# Designing a minibinder against a bacterial heme-binding protein

The target is a bacterial heme-binding protein.

Target sequence: MNKSLPRASISLAMAKKMAQAAEDKAIKINVPVVISVVDCGANTLLIQRMDNAFVTSVDISLNKAWSACCLKQPTHEITDVVQPGQSLYGLQLTNQQRIVIFGGGFPIIENGQVIGAVGVSGGTVEQDMEIARSALDCFNAE

Starting binder: SLEERILALQRSPDPDDRAFYRIYMRAKYGLPDEPPLGDPDPGAKERAEAARRALREYQKDPEAELRRRERRRRQ

Backbone model:
Amino acid sequence: MNKSLPRASISLAMAKKMAQAAEDKAIKINVPVVISVVDCGANTLLIQRMDNAFVTSVDISLNKAWSACCLKQPTHEITDVVQPGQSLYGLQLTNQQRIVIFGGGFPIIENGQVIGAVGVSGGTVEQDMEIARSALDCFNAE
Amino acid sequence: SLEERILALQRSPDPDDRAFYRIYMRAKYGLPDEPPLGDPDPGAKERAEAARRALREYQKDPEAELRRRERRRRQ
Repeated sequence: MNKSLPRASISLAMAKKMAQAAEDKAIKINVPVVISVVDCGANTLLIQRMDNAFVTSVDISLNKAWSACCLKQPTHEITDVVQPGQSLYGLQLTNQQRIVIFGGGFPIIENGQVIGAVGVSGGTVEQDMEIARSALDCFNAE
Repeated sequence: SLEERILALQRSPDPDDRAFYRIYMRAKYGLPDEPPLGDPDPGAKERAEAARRALREYQKDPEAELRRRERRRRQ
């Protein structure tokens, strides 16, 4: 029996590349956003606020990344299970209300393991997700 | 584009379309087939199986699979 579990974690260098890819997409679609990347423990690696992005998106983007990392799934997948009458109604009241239940957060997966996560906030949920996917595409292309 | 048509399925009123969207996106980004959080509703396992079959058909002929879904939705 191993006494410890190894955990791979995304590097800062890769997080910077992912954030730049997300920013490039945000510029292309003219949506100022905040982009957050966390490591495998959901610790902040970077927060990148584009000029004119909403200040409230700083906290929201970080919590999207945090939620995706901690729950090991994209944040848009949580929405349906937390509705009234659903099995996890009230989930968003736990964890000091950090859990974001709408889209824009994605875990970063390598070899079937969550090694970090990215969160984007500043546009519509669809725009945030489009921008976040550009970061994931960047990760997968490396 | 083909991917834009798939992304639109996320908000389809048809749960089979939403299941296809989910399976496609999870496969694309290396996520496991089943999310770790949440209890599936009745029929979710059947829809996931159908979505995996549809993804295999999509990989063979993307346009044919998307047109089949669009024809089914119109009826």

All structures and outcomes here are computed predictions, and none has been tested experimentally.

## The binder's second helix

The first mutant, R22I, leaves predicted affinity as it is. The binder's R22 only grazes the target's E77, and isoleucine packs against that residue to no evident benefit. The starting design remains the template, the best design so far and the base for the next mutant.

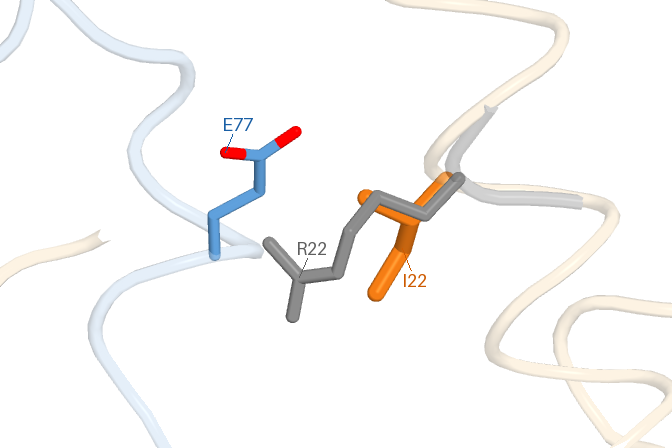
R22I beside the target's E77, with the old side chain in gray, the new one in orange and target residues in blue. Dashes in these pictures mark polar contacts in a single prediction; some don't hold up in repeat predictions, and the text doesn't count them.

Carrying Y29W, the modelled complex appears less stable than the template. The binder's Y29 packs against the target's R133 and L136 and hydrogen-bonds to D137. Tryptophan keeps the packing and also reaches the target's F106, but loses the hydrogen bond. The tyrosine hydroxyl seems worth more than a larger ring, and Y29 stays.

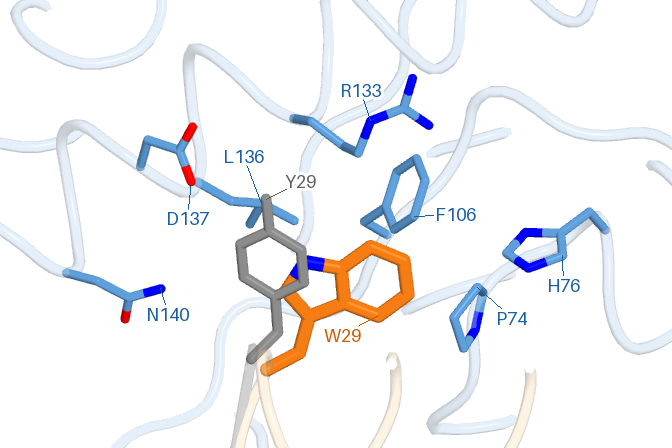
Y29W among target residues including F106, R133, L136 and D137.

## The first helix and the long loop

Between the template and Q10Y/P32Y, the mutant is predicted to bind better. On the binder's first helix, Q10 hardly reaches the target's H76 and M129, while tyrosine packs against both. In the loop, P32 has no lasting contact, while tyrosine lies against the target's K72 and hydrogen-bonds to the backbone of G112. The binder's L37 also picks up the target's I78. Either tyrosine could be contributing, and both join the template.

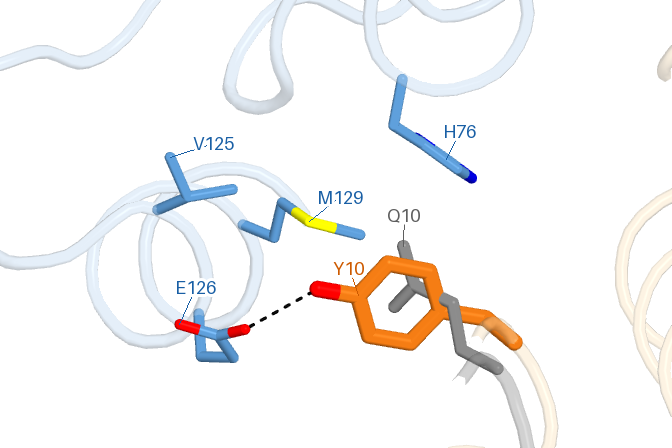
Q10Y with the target's H76, V125, E126 and M129.

With L7V in place, predicted binding stays level. Valine rests against the target's R133 as leucine does, so the smaller side chain seems to do the same job. The binder's Y21 loses its hydrogen bond to the target's H76 without a clear net cost. The template is unchanged.

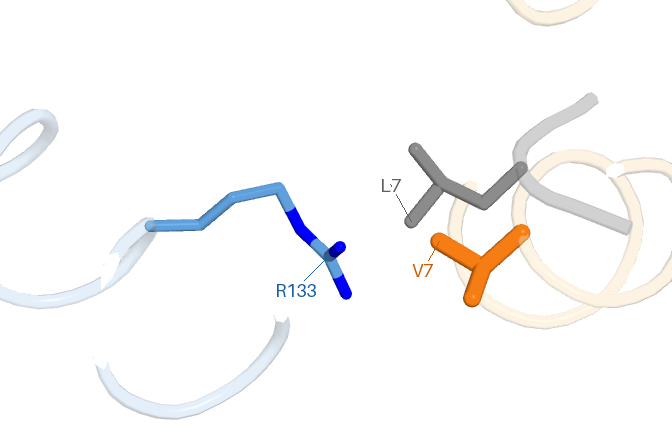
L7V next to the target's R133.

L7Y plausibly binds the target better, going by the prediction. The partner is still the target's R133, so the contacts alone don't explain the gain. An aromatic ring may suit arginine's flat, positively charged end better than leucine or valine does. Y7 is carried forward.

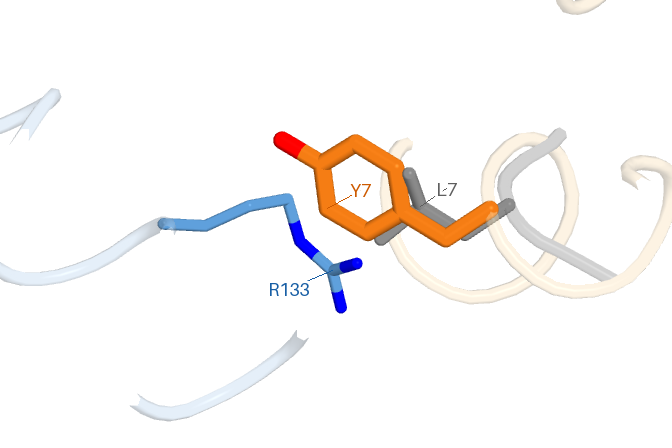
L7Y next to the target's R133.

With D41P, computed binding holds steady. Neither aspartate nor proline at this loop position makes a lasting contact with the target, and the template keeps D41.

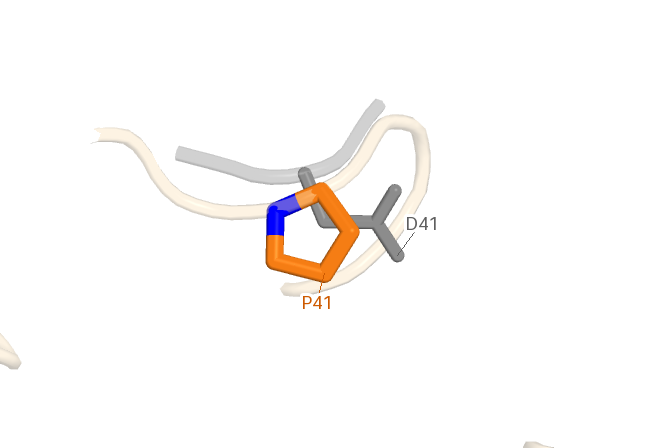
D41P, with no target residue close enough to draw.

Y7A/Y10R weakens predicted affinity. Alanine scarcely reaches the target's R133. Arginine at binder position 10 still packs against the target's H76 and M129, and replaces tyrosine's hydrogen bond to E126 with a salt bridge. Nearby contacts shuffle too, with the binder's Y21 losing its bond to the target's H76. Less packing on R133 is a plausible cause, but the two mutations can't be separated. Both tyrosines stay.

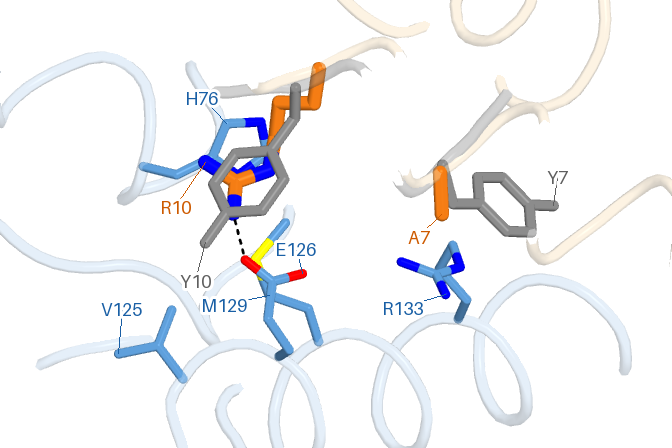
Y7A/Y10R with the target's H76, V125, E126, M129 and R133.

## Around the start of the loop

The modelled complex with L31V/Y32W appears as stable as the template. The binder's L31 packs against the target's P74 and P107, whereas valine only brushes I109. Tryptophan keeps Y32's packing on the target's K72, I109, G112 and V114, but drops its hydrogen bonds to the backbone of the last two. The contacts don't explain why these losses cost so little. Neither mutation is kept.

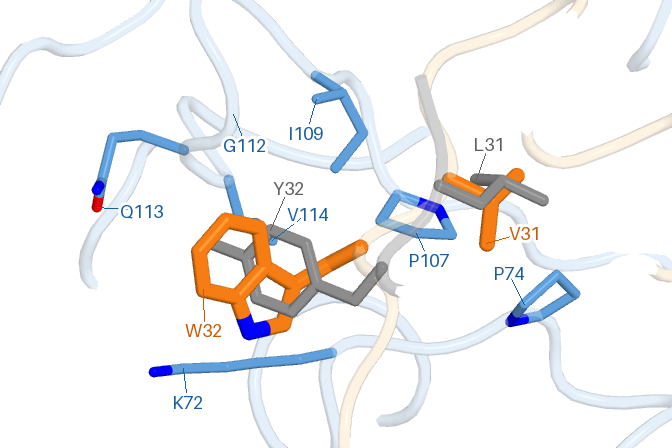
L31V/Y32W near target residues including K72, P74, P107, I109 and V114.

Comparing R26F/Y32W with the template, neither is the better predicted binder. Phenylalanine gives up the salt bridge from the binder's R26 to the target's E77, and this time tryptophan settles against the target's Q73. The binder's R22 takes over the bridge to E77, which may cushion the change, and L31 gains packing on the target's F106. The template stands.

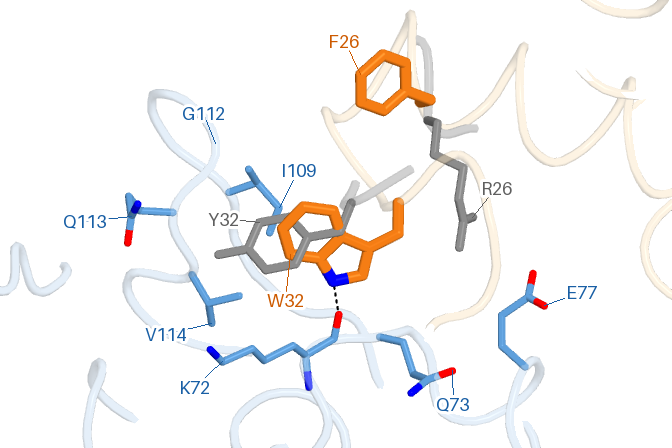
R26F/Y32W near target residues including K72, Q73 and E77.

## The third helix

With A54S in place, predicted binding rises. Neither residue makes a steady contact with the target, so any effect is presumably indirect, perhaps through how the binder's loop sits. R22 replaces R26 as the partner of the target's E77, L31 gains the target's F106, and Y32 moves from the target's K72 to P74. The previous mutant shows the first two shifts without a gain, so the cause remains uncertain. S54 joins the template.

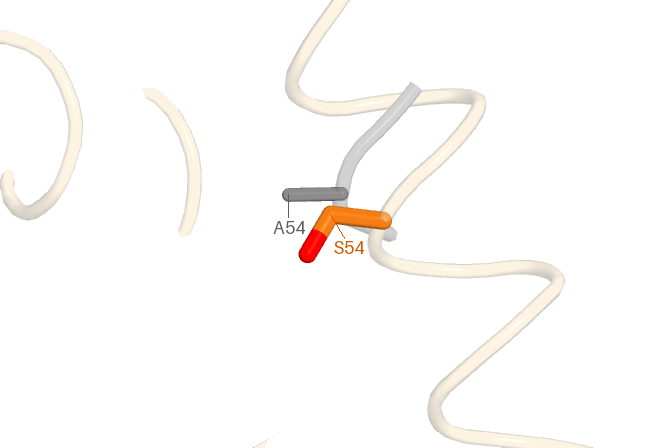
A54S, with no target residue close enough to draw.

## Across the helices and loop

G30L is expected to bind much worse. Like glycine, leucine only skims the target's I109, but the binder's neighboring L31 and Y32 lose their packing on the target's F106 and P74. The salt bridge from the binder's R11 to the target's E126 also goes. Glycine can adopt backbone angles that are difficult for other residues, and the turn out of the second helix may need them. G30 stays.

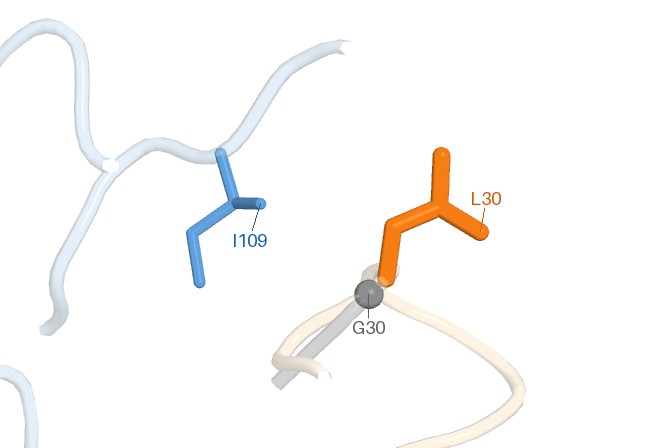
G30L near the target's I109.

Y7E makes computed binding drop sharply. Glutamate forms a salt bridge with the target's R133 in place of the ring's packing, while the binder's Y10 and Y21 lose their hydrogen bonds to the target's E126 and H76. The target's E126, E130 and D137 share a helix with R133, so another negative charge may be unwelcome. Together with the leucine and valine results, this suggests that packing matters more here than charge pairing. Y7 remains.

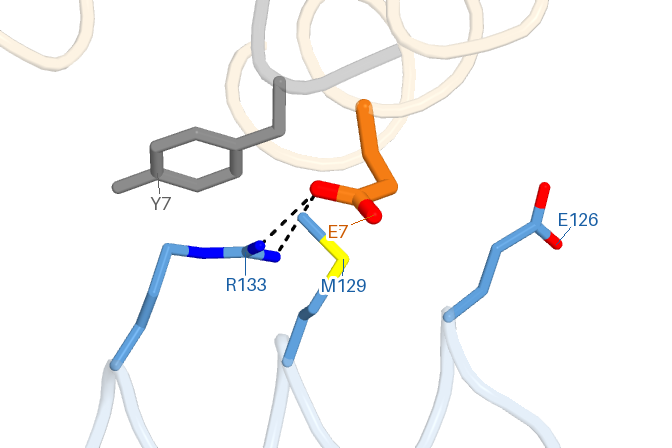
Y7E with the target's E126, M129 and R133.

D39K lowers predicted affinity. The binder's D39 packs against the target's S87 and makes a backbone hydrogen bond with it, while lysine is left with only a glancing contact. Aspartate may help hold the loop in the shape that bond requires, and it stays in the template.

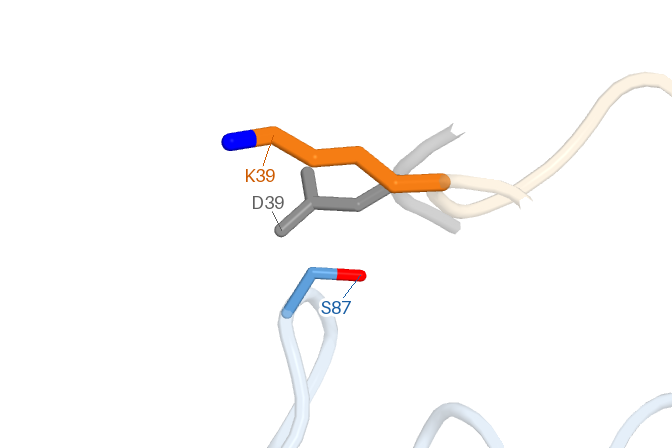
D39K beside the target's S87.

Carrying G30P/L37F, the modelled complex appears far less stable, and no reliable binding pose emerges. In the template, G30 lies just within reach of the target's I109, and L37 nestles against the target's Q73, I78 and V81. Proline could distort the turn, in keeping with G30L, and phenylalanine could crowd the leucine's site. The blame can't be assigned, and neither mutation is kept.

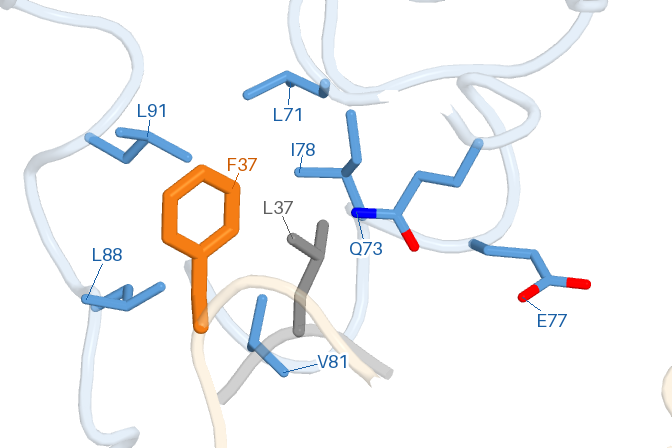
L37F among target residues including Q73, I78, V81 and L88.

Of the template and Y32P, the template is predicted to bind better. By now the binder's Y32 packs against the target's P74 and E77 and hydrogen-bonds to H76 and E77. Restoring the original proline removes all of this, and L31 slips off the target's F106. This isolates one half of Q10Y/P32Y and supports keeping the tyrosine. Since both tryptophan mutants hold level, the ring may matter more than any particular hydrogen bond.

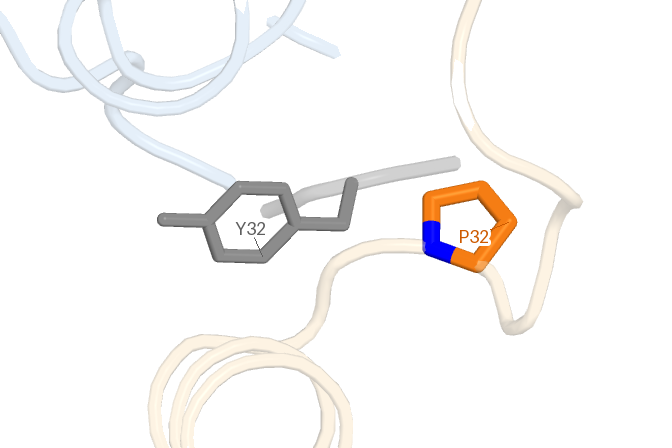
Y32P, with the old binder laid onto the new pose and no target residue close enough to draw.

## Charged residues on the second helix

With K28N in place, predicted binding falls steeply. The binder's K28 makes a salt bridge with the target's D137 and a backbone hydrogen bond with N140. Asparagine, shorter and neutral, keeps only the backbone bond. No other contact changes, which points to the charge pair as an important one. K28 stays.

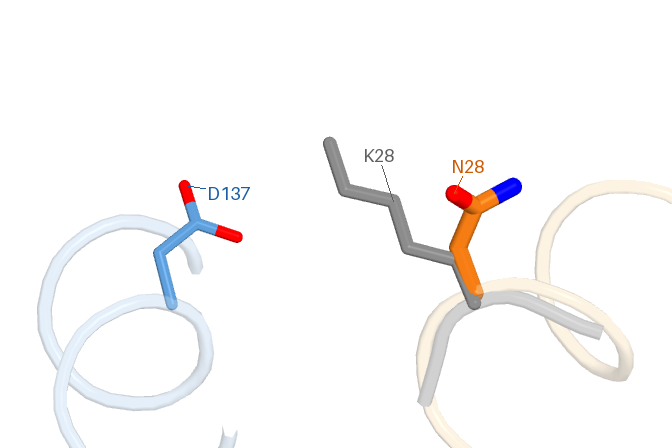
K28N beside the target's D137.

R22Y is expected to bind worse. Tyrosine packs against the target's E77 but cannot replace arginine's salt bridge. The contrast with R22I probably reflects the template: back then the binder's R26 supplied the bridge to E77, and now R22 does. The arginine is kept.

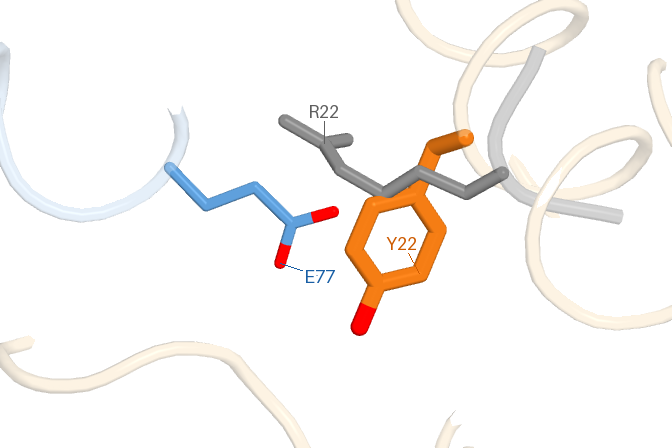
R22Y beside the target's E77.

## The middle of the loop

G38V brings a large drop in computed binding. The binder's G38 sits lightly over the target's V81, S87 and L88. Valine packs against V81, but the neighboring D39 loses its backbone hydrogen bond to the target's S87. A branched side chain probably pushes or bends the loop out of position, so G38 stays.

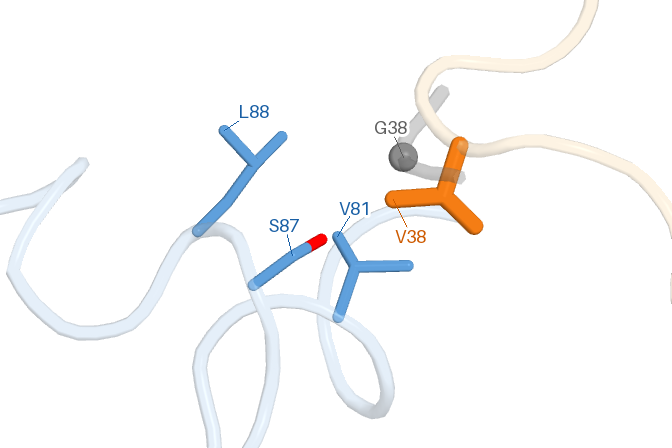
G38V with the target's V81, S87 and L88.

## What this target wants

The best design carries L7Y/Q10Y/P32Y/A54S. It is predicted to bind far better than the starting design, with a confidently modelled interface.

Its sequence: SLEERIYALYRSPDPDDRAFYRIYMRAKYGLYDEPPLGDPDPGAKERAEAARRSLREYQKDPEAELRRRERRRRQ

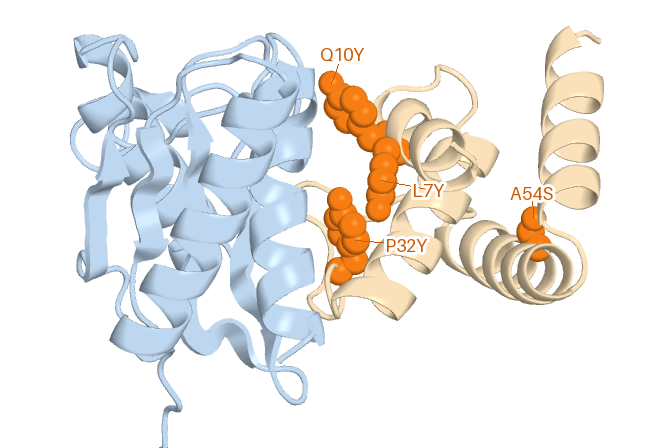
The whole final complex, with the target in pale blue, the binder in pale orange and the side chains that differ from the start as orange spheres.

The predictions favor tyrosines on the binder's first helix. Y7 covers the target's R133, and Y10, though never tested alone, packs against the target's H76 and M129 and hydrogen-bonds to E126. On the second helix, they favor Y29 with its hydrogen bond to the target's D137, and positive charges facing the target's acids: K28 for D137 and an arginine, here R22, for E77. The binder's R11 also pairs with the target's E126 and Y21 bonds to H76, but neither was mutated.

In the loop, the models favor an aromatic residue at 32, glycines at 30 and 38, and D39 against the target's S87. The binder's L31 and L37 supply hydrophobic packing, though neither was varied alone. Away from the interface, serine is preferred to alanine at 54, for unclear reasons.

The predictions argue against glutamate at binder position 7, tryptophan at 29, proline at 32, lysine at 39, added bulk at either loop glycine, and removing the charge that pairs with the target's D137 or E77. A new contact is no guarantee of a gain: Y29W, Y7E and G38V each add one, and all are predicted to bind worse.